The target was a HIT domain-containing protein, a member of the histidine triad family. Its binding site ran along an exposed beta strand and onto the neighboring helices and loops.

Target sequence: MTDLPQSPKEAIFYEDEYVYACLALYPLTKGHTVIVWKERISDIHSLSDTEYGHLMHVVDRVRDALLRTLEVEKIYMMYMDEIKHVHWHLVPRYDEEGVNVLLHSPKQASDFSLANVVRGNIVDVDTRG

The starting design, a 63-residue minibinder, met this site mainly with its third strand and its helix: HRRYTLVGKQTQQVGDLIVTELVVIATDDDGNEDRLDVMIFRPASDPPPDRFEKTFERRMVRQ

Predicted structure:
């Protein structure tokens, strides 16, 4: 099947030609988001400077939207290279120490209605960087 | 346009994963600063992942 867990389409709240962002199928915390480079590139180092700049611009925009939506003070940016497909995790932290978020047992999500709220908070600044 | 400055780096093991935490200050054109806490994971069984850690360190501090 696919290399990344596939969230349902209603979980996607941002998409452009190169990148999409969706709520995680197995969230660590409420609002846990995955930002995926659409083309299957195994190593972030292989992205050109322009591609990397675009990816990180989207990450920054999505992070800002999550901060506006969730009213949390901190969102961790997490990169994991085990699947060999460039993607970022954004994990909101509520009332716990940072690394303690890693101790959560992720459960499959069934409600993705938060995606509509996050989508409404995305500011279109696609010319950054 | 944002500038990214790496201001901290720590590495620890959590279960079977090696976790590297980077602290990055993002500064916009108006001088507003935001603190980014970035976590990079690799399996403890893998060789040191210099390709993605090095890439993030270089890429996160470039603008």

All complexes here were modeled, so contacts and binding outcomes are predictions rather than measurements. Each candidate was built on and compared with the baseline, the best design so far.

R58L replaced the binder's helical Arg58, which only grazed target His45. The variant was predicted to bind about as tightly as the baseline and was set aside. Leucine made no lasting contact, suggesting a peripheral position.

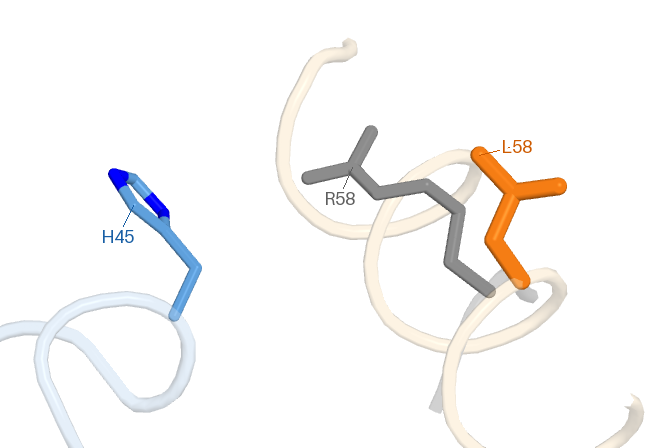
R58L beside target His45, with the old side chain gray, the new one orange and the target blue. These views use one predicted model apiece and draw its polar contacts as dashes; the description keeps to bonds found in a majority of the models.

R51A/F52D changed two binder helix residues: Arg51, salt-bridged to target Asp43, and Phe52, which had no regular partner. Predicted binding improved, making this the baseline. Ala51 brushed target His45, while Asp52 hydrogen-bonded to the backbone of target Ile44 and rested against Ile44 and Tyr79. Those contacts may have outweighed repulsion from the target's Asp43 and Asp81.

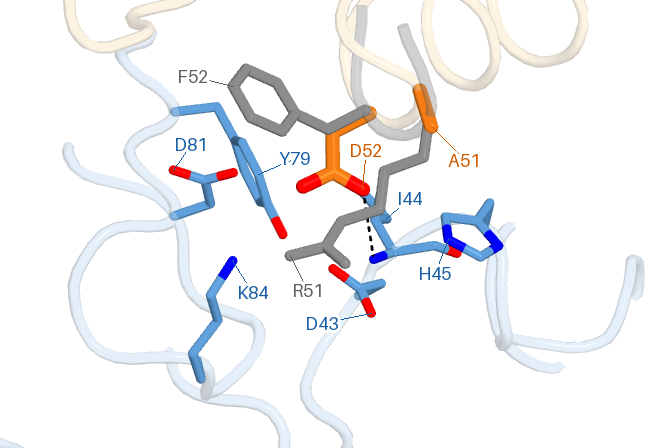
R51A/F52D with target Asp43, Ile44, His45, Tyr79 and Asp81.

D37I/F41N/R59K spanned strand and helix. Binder Asp37 salt-bridged target Lys74, Phe41 lay against target Met78, Met80 and Leu102, and Arg59 engaged target Asp49, Tyr52 and nearby backbone. The swaps compromised predicted affinity and were dropped. No reliable complex emerged, although a polar asparagine among greasy residues, or lysine's more limited hydrogen bonding, could be responsible.

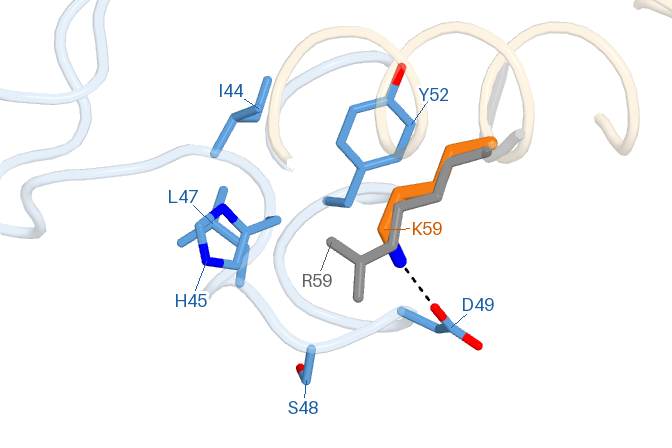
R59K with target Ile44, Leu47, Asp49 and Tyr52.

L36Y enlarged a binder strand residue that touched target Arg63 and Met77. For modeled binding it was inconsequential, and leucine stayed. Tyrosine kept both contacts and hydrogen-bonded to target Asp60, but binder Asp52 lost its packing, perhaps canceling the benefit.

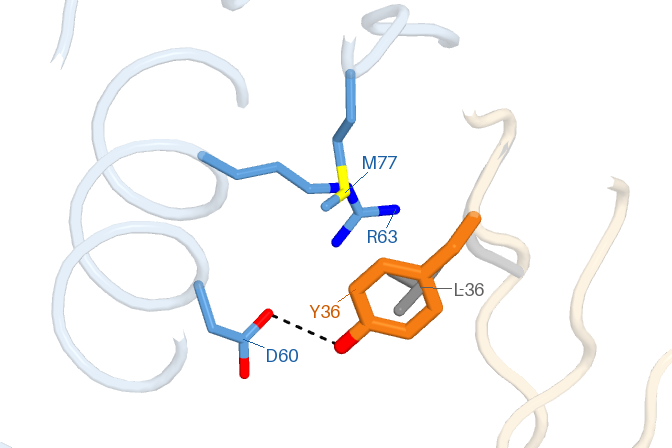
L36Y with target Asp60, Arg63 and Met77.

D34T/M39L altered the binder strand at Asp34, which salt-bridged target Arg63, and Met39, nestled among target Tyr76, Met78, Gly98 and Val99. I read the prediction as a large loss, and the baseline stood. There was no trustworthy pose to inspect. Removing the charge facing Arg63 is a plausible cause, though the swaps were not separated.

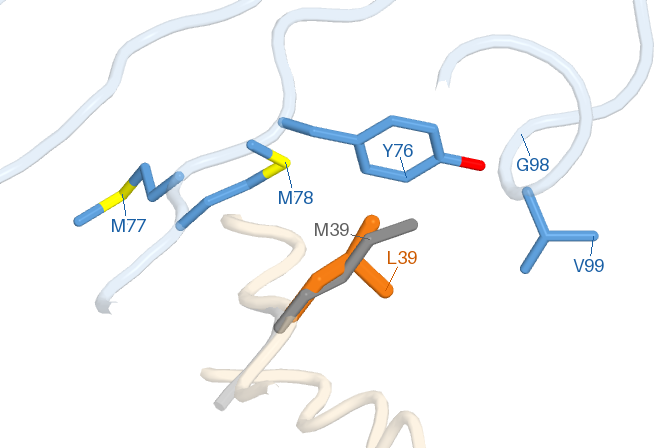
M39L with target Tyr76, Met78, Gly98 and Val99.

M39V changed only that methionine, in the same target pocket. This variant was expected to bind less tightly and was discarded. Its placement was uncertain, but short, beta-branched valine may not have reached far enough into the pocket.

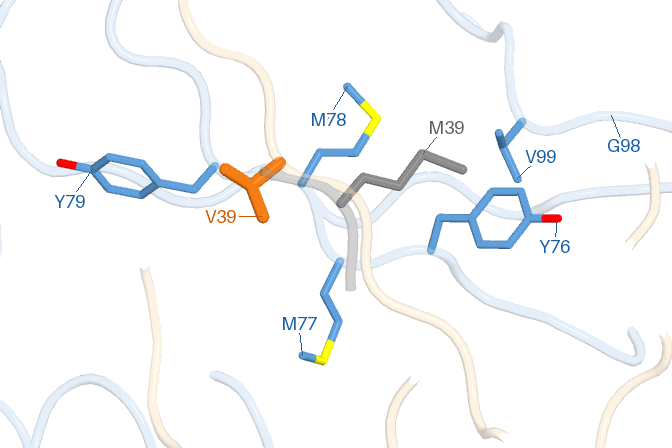
M39V with target Tyr76, Met78, Gly98 and Val99.

D37N/I40P/R59K revisited the binder's salt bridges to target Lys74 and Asp49 and replaced strand residue Ile40, which leaned on target Trp88. Computed binding was far worse, so nothing was kept. The model settled on no convincing arrangement. Proline lacks a backbone NH and could have distorted the strand, though the other swaps may share the blame.

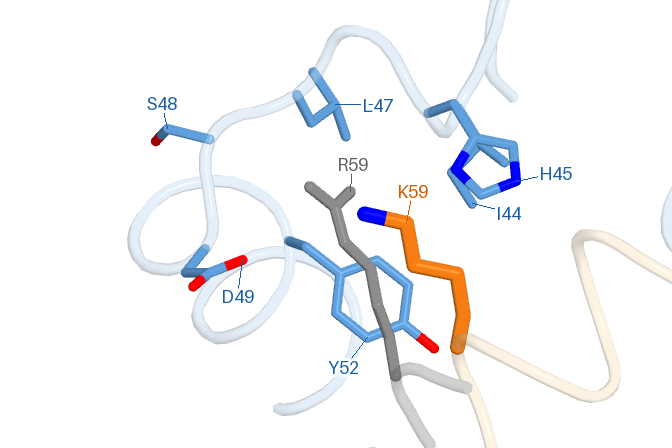
R59K with target His45, Ser48, Asp49 and Tyr52.

F41V shrank the binder strand residue lying against target Met78, Met80 and Leu102. It boosted predicted affinity and became the baseline. Valine gave up Leu102 but kept both methionines and the backbone bond to target Tyr79. Binder Val14 and Glu21 now reached target Leu103 and Val99, respectively, so the smaller side chain may have let the surfaces settle closer.

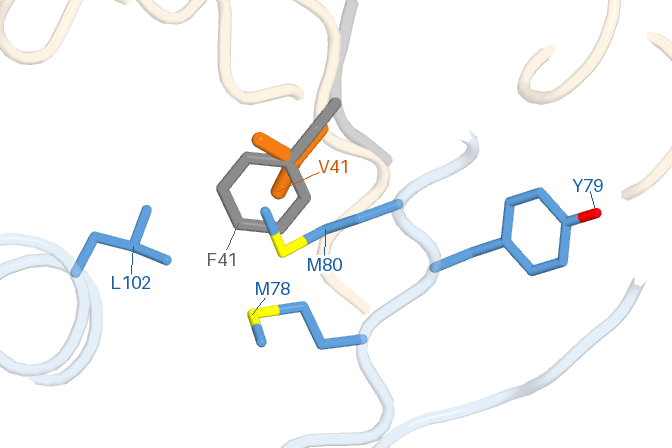
F41V with target Met78, Tyr79, Met80 and Leu102.

A51R returned arginine to the binder helix, where alanine had no persistent contact. It made little difference to predicted binding, and alanine remained. Arginine salt-bridged target Asp43 and hydrogen-bonded to His45, but such polar contacts may barely repay the cost of displacing water. This also hinted that F52D had driven the earlier paired gain.

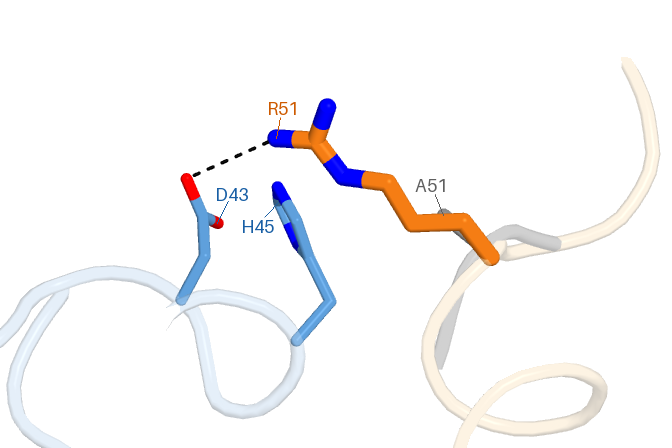
A51R with target Asp43 and His45.

V38L/M39F enlarged neighbors on the binder strand: Val38, against target Met77 and Trp88, and Met39, against target Tyr76, Met78 and Val99. The prediction amounted to a heavy loss, and the pair was rejected. Both residues kept their partners, yet binder Glu21, Val41 and Asp52 each lost packing. The added bulk may have shifted the binder.

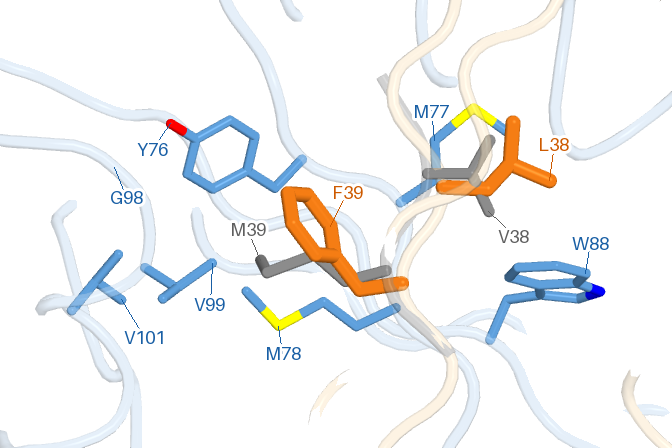
V38L/M39F with target Tyr76, Met77, Met78, Trp88 and Val99.

I40F/A51R replaced binder Ile40, now just skimming target Tyr79 and Trp88, and the unengaged Ala51. The variant was predicted to bind more tightly and became the baseline. Phe40 packed against both rings, while Arg51 hydrogen-bonded to target His45. Since A51R alone had changed little, the aromatic packing probably supplied the gain.

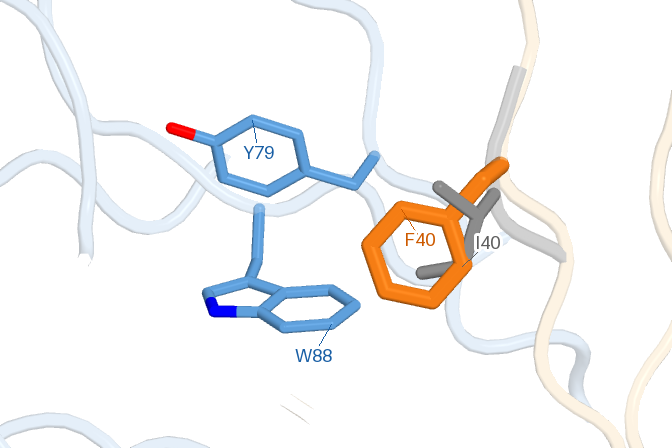
I40F with target Tyr79 and Trp88.

D34E/R35E/M39L edited the binder strand, where Asp34 paired with target Arg63, Arg35 sat near the likewise positive target Lys74, and Met39 occupied its pocket. Modeled binding was better, and all three swaps were carried forward. Glu34 preserved the bridge, Glu35 formed one with Lys74, and Leu39 retained methionine's partners. Turning repulsion into attraction is an appealing explanation, but no candidate isolated it.

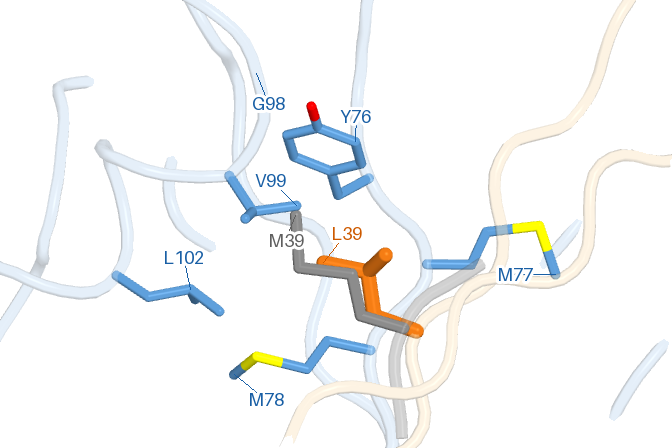
M39L with target Tyr76, Met78, Val99 and Leu102.

T55I/F56T moved to the binder helix, where Thr55 touched target His45 and Tyr52, and Phe56 touched target Met56 and Trp88. For predicted binding the pair was harmful, and it was left behind. Ile55 retained only His45 and Thr56 only Trp88, suggesting that the helix covered this hydrophobic patch less well.

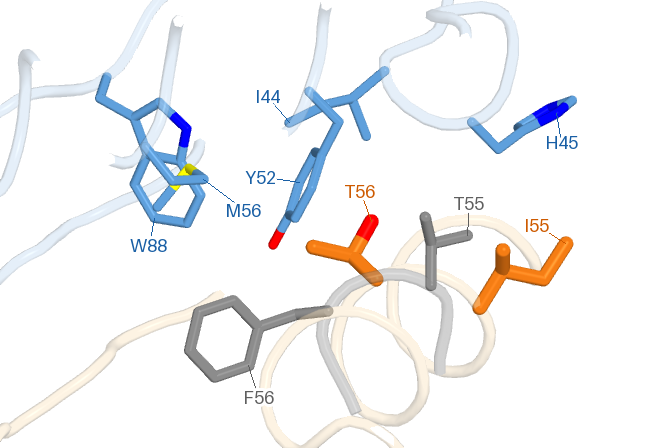
T55I/F56T with target His45, Tyr52, Met56 and Trp88.

P49D swapped a binder loop proline that had no stable contact with the target. By my reading it was a predicted gain, and it joined the baseline. Aspartate found no partner either, so the contacts did not explain the result.

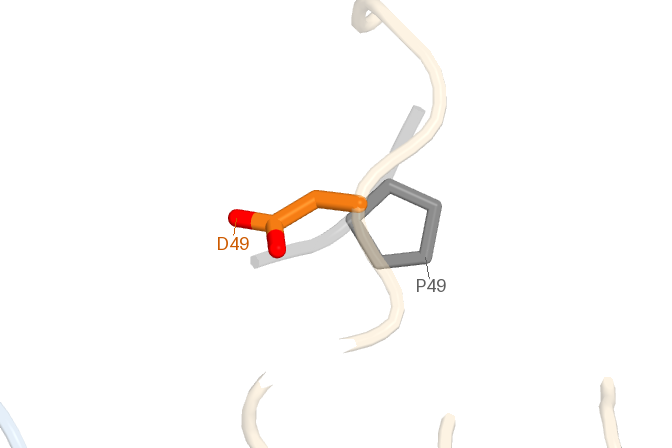
P49D, with no target residue close enough to draw.

H1S/D37I replaced the binder's terminal His1, which grazed target His57, and strand residue Asp37, which bridged to target Lys74 and touched Tyr76. The swaps left predicted affinity about the same and were not adopted. Ser1 made no lasting contact. Ile37 lost the bridge but kept the packing and the backbone bond to target Met77, which may matter more.

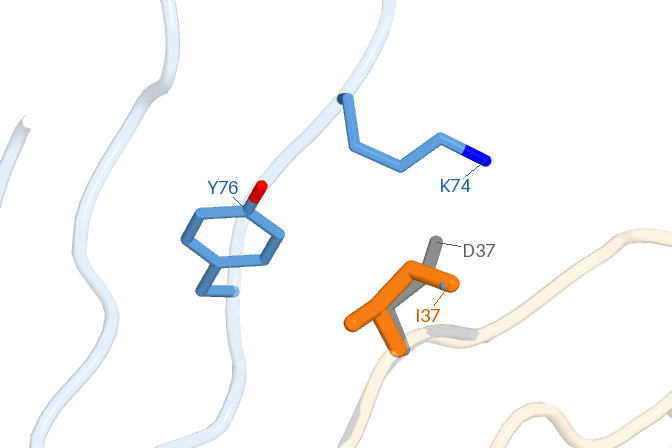
D37I with target Lys74 and Tyr76.

D37H/D52M changed the same partner of target Lys74, along with binder Asp52, which lay against target Tyr79 near the negative Asp81. For computed binding this was inconsequential, so the baseline held. His37 kept its packing and backbone bond, and Met52 touched Tyr79 without the repulsion. That relief may have been offset by the lost salt bridge and by binder Phe56 leaving target Trp88.

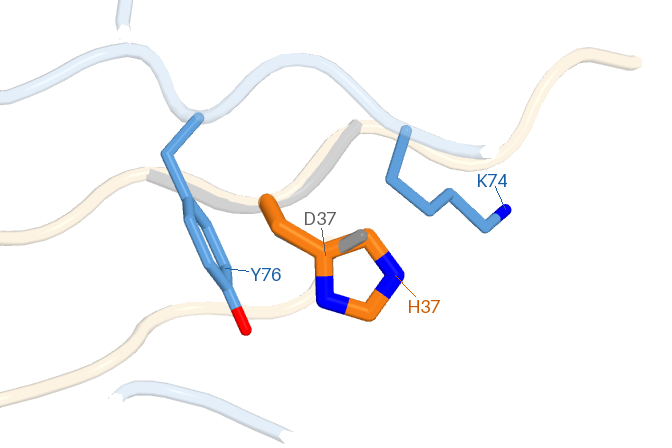
D37H with target Lys74 and Tyr76.

The best design was therefore the P49D candidate, carrying D34E/R35E/M39L/I40F/F41V/P49D/F52D relative to the start. It was predicted to bind far better than the starting design, with a confidently modeled interface.

Final sequence: HRRYTLVGKQTQQVGDLIVTELVVIATDDDGNEEELDVLFVRPASDPPDDRDEKTFERRMVRQ

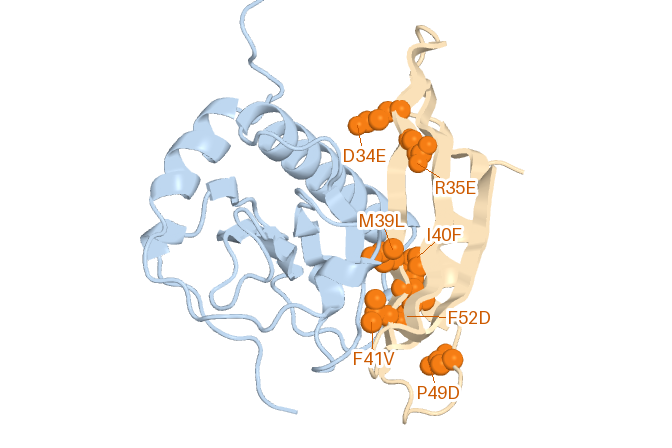
The final complex, with the target pale blue, the binder pale orange and side chains that differ from the start as orange spheres.

Against this target, the predictions favor a binder strand that pairs its backbone with target Met77 and Tyr79 and carries carefully sized hydrophobic side chains. On the binder, that means valine at 38 and 41, leucine or methionine at 39, and phenylalanine at 40 to meet target Tyr79 and Trp88. Acidic residues at binder positions 34 and 35 complement target Arg63 and Lys74, while position 37 appears tolerant.

On the binder helix, the favored designs keep Thr55 and Phe56 for packing and Arg59 for target Asp49 and the adjacent backbone. Binder position 52 accepts aspartate or methionine, and loop position 49 prefers aspartate to proline. The predictions argue against valine at binder position 39. Less certainly, because these swaps came in groups, they also discourage extra bulk at 38 and 39, proline at 40, asparagine at 41, threonine at 34 or 56, and lysine at 59.